Interviewer: The target is a cystatin domain-containing protein, possibly just one domain of it: MSLFVGGWSKFRAVEEEDLKVFNEAVGMLKGVDYKPLIVSTQVVAGTNFKFICNATSVTNPPHNYLAEIIVFKPLPCDEHNATITSINIIK

The starting binder is a nanobody, numbered sequentially rather than by an antibody scheme: QLQLVESGGGLVQAGGSLRLSCTASGSTDYMGWFRQGPGKEREFVASIIVSSGSTYYVDSVKGRFTISRDNAKNTLYLQMNSLKSEDTAVYYCAAMILRGSDIELHWGKGTRVTVSS

How does it sit on the target?

Designer: It has no reliably predicted position. All the structures and effects on binding here are computational judgements of a modelled interface, not measurements.

Interviewer: Would the D102P mutant bind less well than this starting template?

Designer: With no settled pose, binder D102 has no contacts to describe. The mutant is predicted to bind better and becomes the template, the design that further substitutions build on. P102 makes no consistent target contact, so the interface doesn't explain the gain. Proline may stiffen the binding loop, or removing the charge may help.

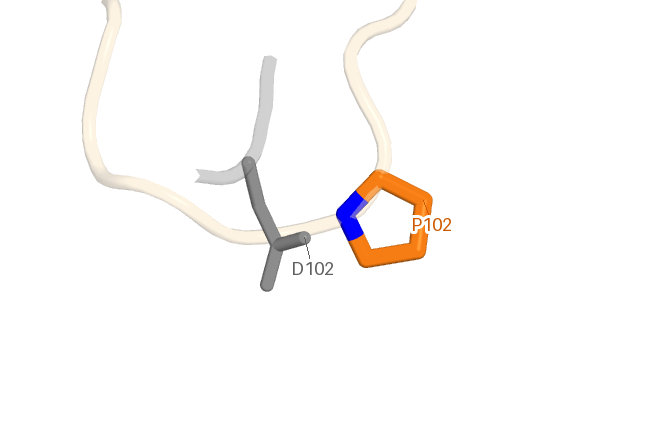
D102P, with the old binder overlaid on the new pose, the old side chain gray and the new one orange; target residues, blue in close-ups, are too distant to appear. The close-ups each come from a single predicted structure, whose polar contacts are dashed; a bond that most other predictions lack is treated as absent in the text.

Interviewer: What happens to binding with Y30F/E104Q?

Designer: Binder Y30 rests against target L66, while E104 grazes target I90 and K91. Predicted binding increases greatly, and both substitutions join the template. F30 lies against target L37, I38 and L66, and Q104 keeps the same light contacts. Binder F44 also gains packing with target Y65 and L66, binder Y56 hydrogen-bonds to target N54, and binder K62 is no longer near the like-charged target K35. Losing the hydroxyl plausibly suits that hydrophobic patch, but neither substitution can take the credit alone.

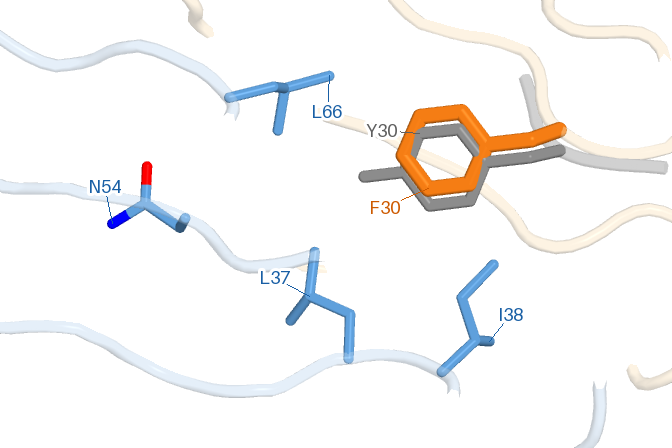
Y30F beside target L37, I38, N54 and L66.

Interviewer: How does L105S alter recognition of the target?

Designer: Binder L105 nestles against target L66, I90 and K91, with a hydrogen bond between its backbone and that of K91. Modelled recognition worsens sharply, so leucine stays. S105 only brushes I90 and K91, and the hydrogen bond disappears. Leucine's nonpolar bulk probably holds the backbone where that bond can form.

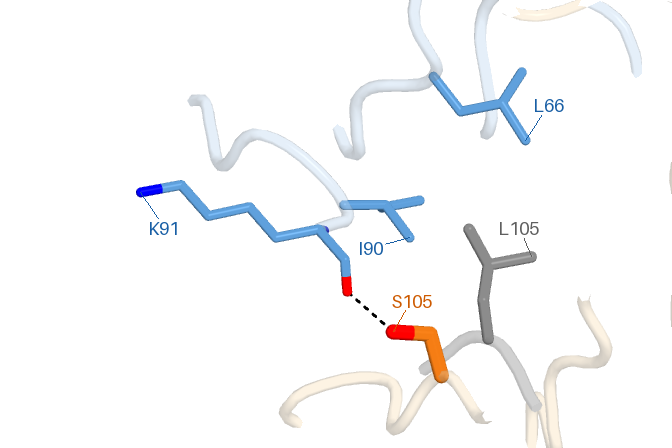
L105S with target L66, I90 and K91.

Interviewer: Tell me whether Y56P/I103V affects binding.

Designer: Binder Y56 lies against target K35, L37 and N54, hydrogen-bonding to the last, and I103 contacts target F11, I52 and I90. Predicted binding weakens greatly. P56 hardly reaches L37, and V103 keeps only I52. Binder F30 also loses target L37, and L105 loses its backbone bond. Both replacements offer less packing surface, and proline may distort the backbone, so either could be responsible.

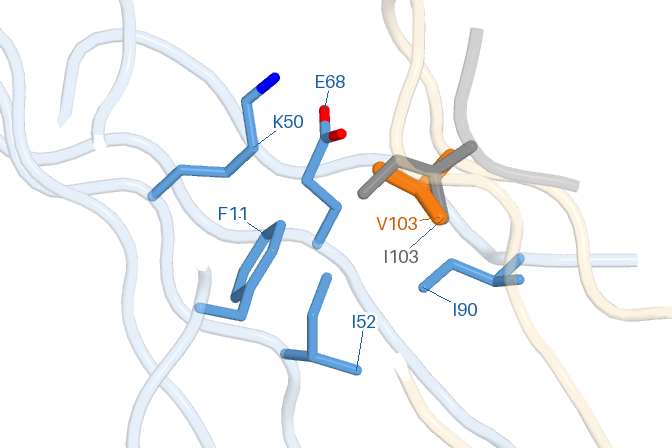
I103V among target F11, K50, I52, E68 and I90.

Interviewer: Would S47Y/I103R bind less well than the template?

Designer: Binder S47 skims target L37, while I103 occupies the target's F11, I52 and I90 patch. Yes, it is expected to bind far less well. Y47 packs against L37, and R103 forms a salt bridge with target E68 but sits near the positive target K50. Binder F44 loses target N54, Y65 and L66. The salt bridge may not repay the lost hydrophobic packing, and tyrosine may crowd its neighbours.

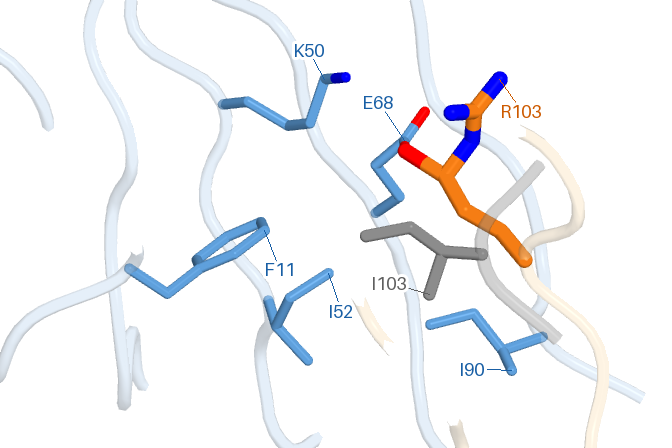
I103R among target F11, K50, I52, E68 and I90.

Interviewer: Suppose L98V/L105I goes in. What happens to binding?

Designer: Binder L98 leans on target F11, and L105 holds target L66, I90 and K91. Computed binding falls steeply, and the mutant has no dependable pose from which to read contacts. Both replacements stay hydrophobic but branch closer to the backbone, so shape may matter at one or both sites.

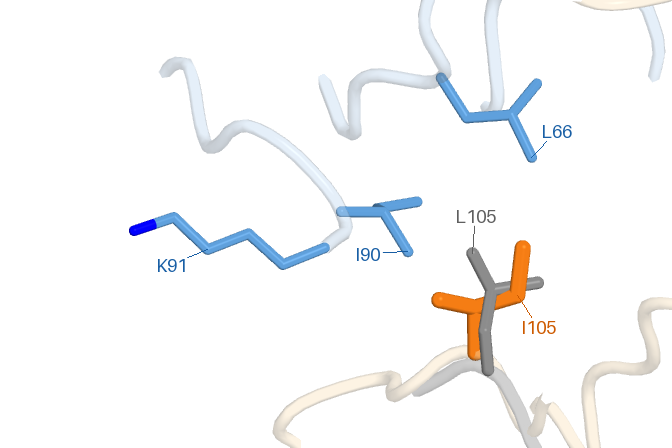
L105I with target L66, I90 and K91.

Interviewer: How does Y56F/L98Y alter recognition?

Designer: Binder Y56 covers target K35, L37 and N54, and L98 meets target F11. Predicted recognition is about the same, and the template stays. F56 keeps the packing without the N54 hydrogen bond, and Y98 still meets F11. The binder's loop gains hydrogen bonds from G100 to target K50 and from S101 and I103 to target E68, while M96 loses target I90. The hydroxyl at 56 looks dispensable, although those new bonds could mask a cost.

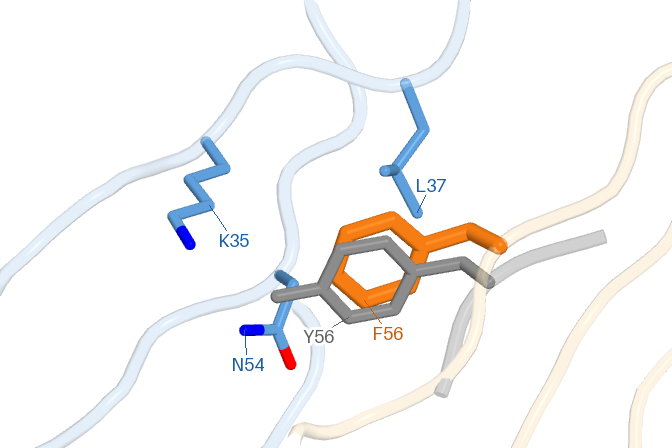
Y56F beside target K35, L37 and N54.

Interviewer: Does S47R affect binding?

Designer: Binder S47 makes only glancing contact with target L37. Binding is predicted to weaken greatly. R47 hydrogen-bonds to the L37 backbone and touches target I38, and binder I49 gains target R12. However, binder F30 loses target L37 and L66, and F44 loses its backbone bond to target N64. The long arginine seems to make its contacts at the expense of existing ones.

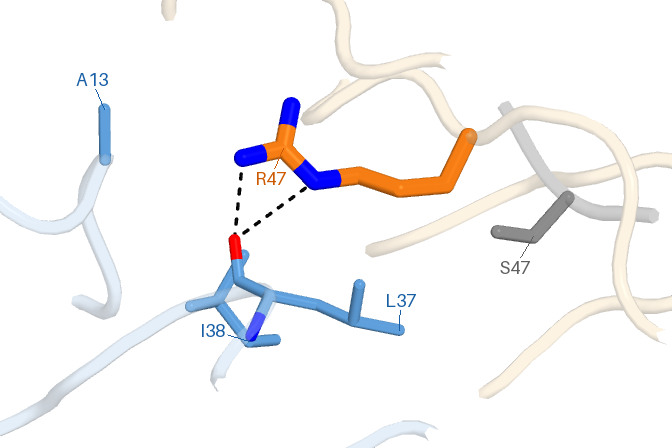
S47R near target A13, L37 and I38.

Interviewer: Would Y56D bind less well than the template?

Designer: It replaces the binder ring that spans target K35, L37 and N54. Yes, far less well, by prediction. D56 still touches K35 and L37 and forms a salt bridge with the lysine, but loses N54, while binder F44 loses target Y65. A charge pair is probably poor compensation for a broad aromatic surface.

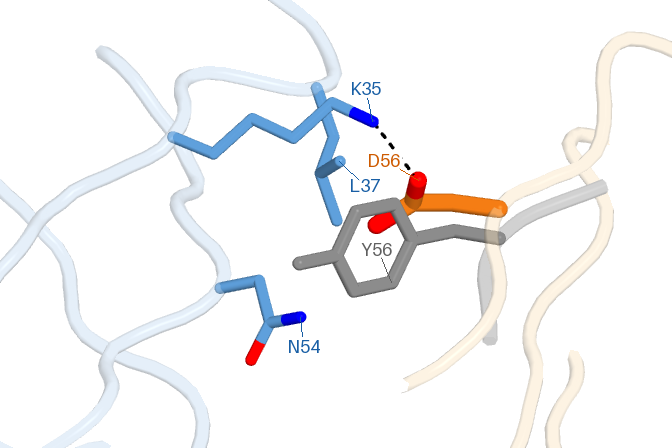
Y56D beside target K35, L37 and N54.

Interviewer: What happens if Q104S is introduced?

Designer: Binder Q104 only grazes target I90 and K91. Predicted binding stays about level, so the template keeps glutamine. S104 touches the same residues just as lightly, suggesting that this side chain contributes little. Binder I103 loses target I52 without evident cost.

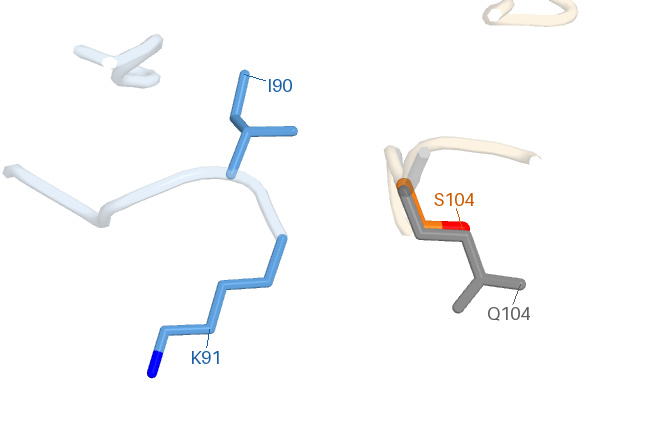
Q104S near target I90 and K91.

Interviewer: How does Y56S change recognition?

Designer: Binder Y56 supplies packing against target K35, L37 and N54, plus the N54 hydrogen bond. Modelled recognition becomes much worse. S56 retains only L37, binder K62 comes near the like-charged target K35, and I103 loses target I52. Serine keeps a hydroxyl but is probably too small to replace the ring.

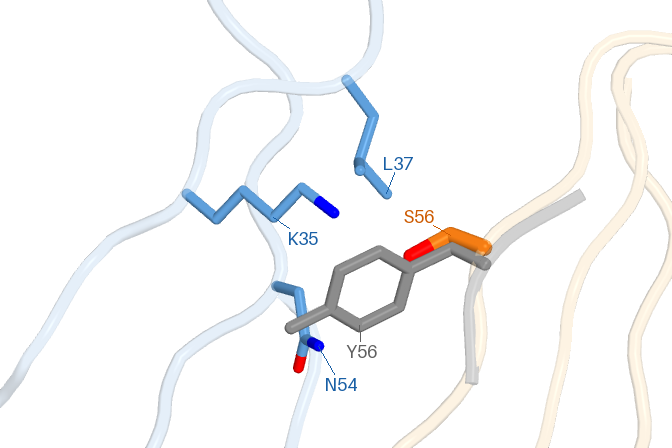
Y56S with target K35, L37 and N54.

Interviewer: Tell me whether L98V alone affects binding.

Designer: Binder L98 sits against target F11. The prediction shows little effect, and the template is unchanged. V98 keeps F11, while binder M96 gains target I52, and G100 and S101 hydrogen-bond to target K50 and E68 respectively. Since valine is tolerated here, the loss with L98V/L105I points to L105I, or to the combination.

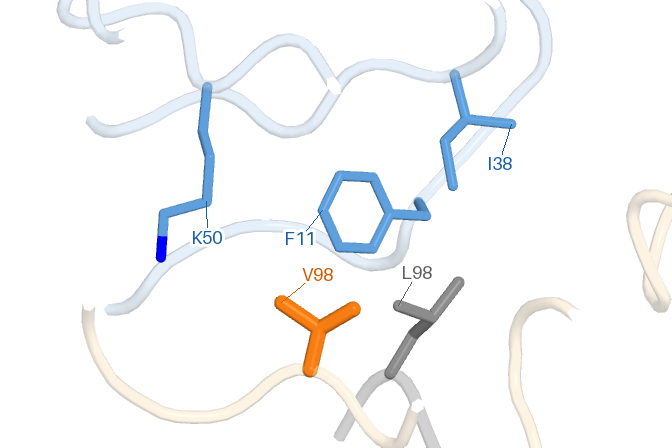
L98V near target F11, I38 and K50.

Interviewer: Would L105D bind less well?

Designer: Binder L105 has its backbone bond to target K91 and its packing with L66, I90 and K91. Yes, predicted binding is far weaker. D105 scarcely reaches K91, and new packing from binder W107 onto that lysine doesn't rescue it. As with serine, a short polar group seems unable to replace leucine on this hydrophobic surface, even with a positive charge nearby.

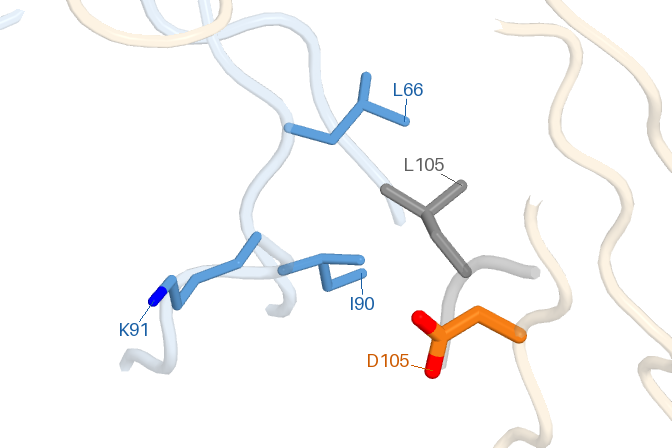
L105D with target L66, I90 and K91.

Interviewer: What happens to binding with Y56E?

Designer: Again, the binder's tyrosine lies across target K35, L37 and N54. Computed binding decreases greatly. E56 contacts K35 and L37 and makes a salt bridge to K35, but N54 is lost, as are binder F44's contact with target Y65 and I103's with target I52. Glutamate's extra reach doesn't rescue an acid here, which supports a need for the ring.

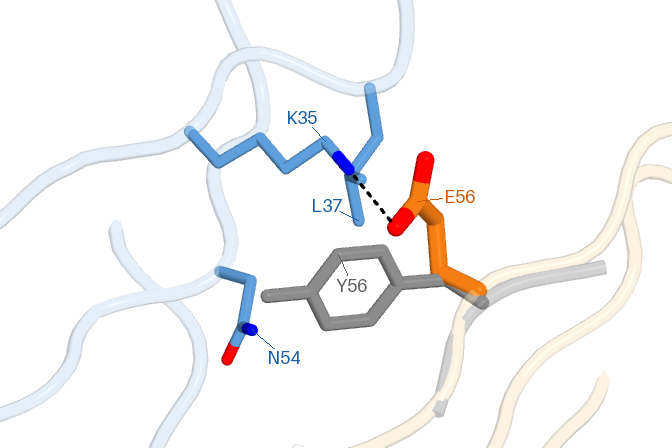
Y56E beside target K35, L37 and N54.

Interviewer: How does I49M/M96W alter recognition?

Designer: Binder I49 touches target I38, and M96 touches target I90. Predicted recognition worsens, and the nanobody adopts a different pose. M49 now meets target N54, Y65 and L66, while W96 meets target L37 and I38. The bulky tryptophan may not fit the previous arrangement, but its effect can't be separated from methionine's.

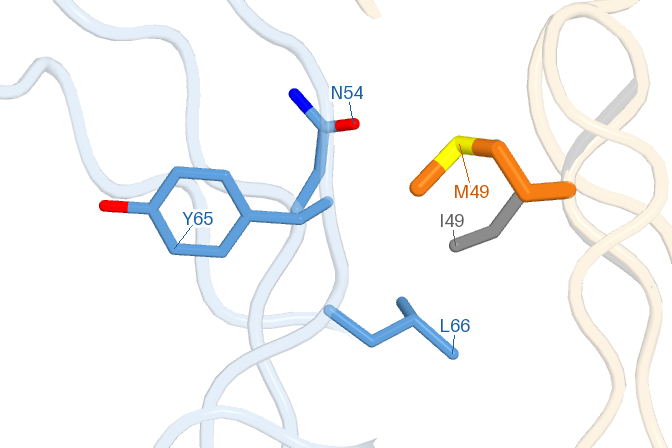
I49M with target N54, Y65 and L66, the old binder overlaid on the new pose.

Interviewer: Does M96S/L98M affect binding?

Designer: Binder M96 rests on target I90, and L98 on target F11. It seems to: predicted binding weakens. S96 has no consistent contact, and binder F30 loses target L37. M98 reaches target F11 and I52, binder P102 meets target N88, and the G100 and S101 hydrogen bonds to the target appear again. Since position 98 accepts other side chains, lost packing at 96 is the likelier cause, though it isn't isolated.

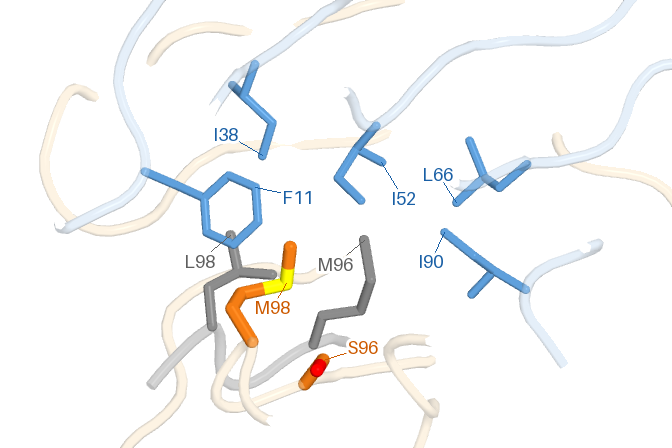
M96S/L98M among target F11, I38, I52, L66 and I90.

Interviewer: Would S47N/Y56F bind less well than the template?

Designer: Binder S47 brushes target L37, and Y56 covers target K35, L37 and N54. Yes, it is expected to bind far less well. N47 still only brushes L37, F56 loses N54, and binder I103 loses target I52. These modest changes don't explain so large a drop. Y56F is tolerated alongside L98Y, so suspicion falls on S47N or this particular pairing.

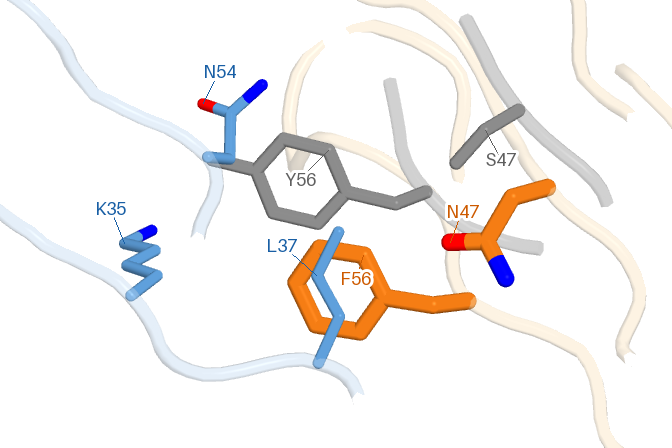
S47N/Y56F beside target K35, L37 and N54.

Interviewer: What happens when I49L is introduced?

Designer: Binder I49 contacts only target I38. Predicted binding increases, and the mutant becomes the template. L49 keeps I38 and adds target F11 and R12, probably because branching farther from the backbone lets it reach that loop. Binder M96 gains target L66 as F30 loses it. At target N64, binder E43 gains packing, while F44 loses its packing and exchanges a bond between backbones for another hydrogen bond.

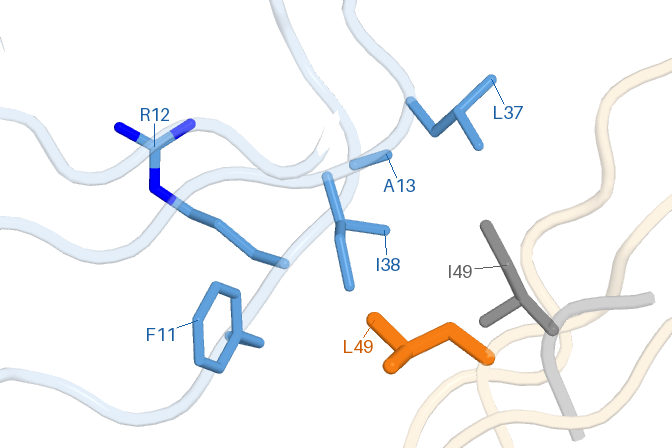
I49L among target F11, R12, A13, L37 and I38.

Interviewer: Which design is best overall?

Designer: The one carrying Y30F/I49L/D102P/E104Q: QLQLVESGGGLVQAGGSLRLSCTASGSTDFMGWFRQGPGKEREFVASILVSSGSTYYVDSVKGRFTISRDNAKNTLYLQMNSLKSEDTAVYYCAAMILRGSPIQLHWGKGTRVTVSS

It is predicted to bind far better than the start, with a confidently modelled interface.

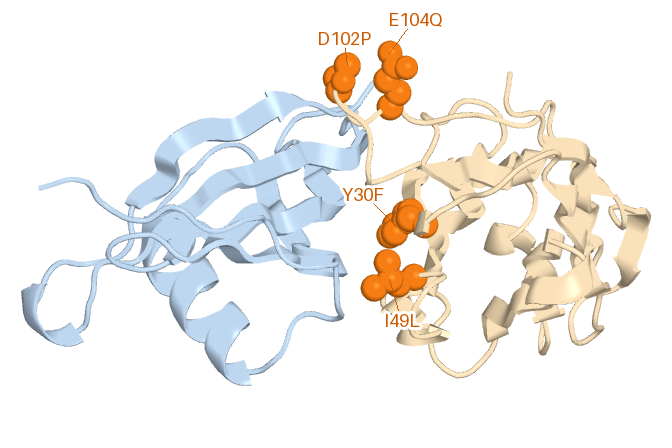
The whole final complex, with the target pale blue, the binder pale orange and the side chains that differ from the start as orange spheres.

Interviewer: What does this target want from a binder?

Designer: The predictions favor well-fitted hydrophobic contact across the target's strand residues L37, I38 and L66 and its loop residues F11 and I90. Binder F30 covers target L37 and I38, L49 links target I38 to F11 and R12, and M96 and L105 share target L66 and I90. Binder F34 adds to the packing on L66, and I103 to that on I90. Binder F44 lies on target L37 and N54, and backbone hydrogen bonds tie F44 to target N64 and L105 to target K91.

On the binder, they favor leucine at 49 and 105, an aromatic ring at 56 and small serine at 47. Proline at 102 is favored over aspartate despite making no steady contact. Phenylalanine at 30, methionine at 96 and isoleucine at 103 also look preferable, though that evidence comes from paired substitutions. Positions 98 and 104 are more forgiving. The predictions argue against enlarging 47, putting small polar residues at 56 or 105, and trading hydrophobic packing for salt bridges to target K35 or E68.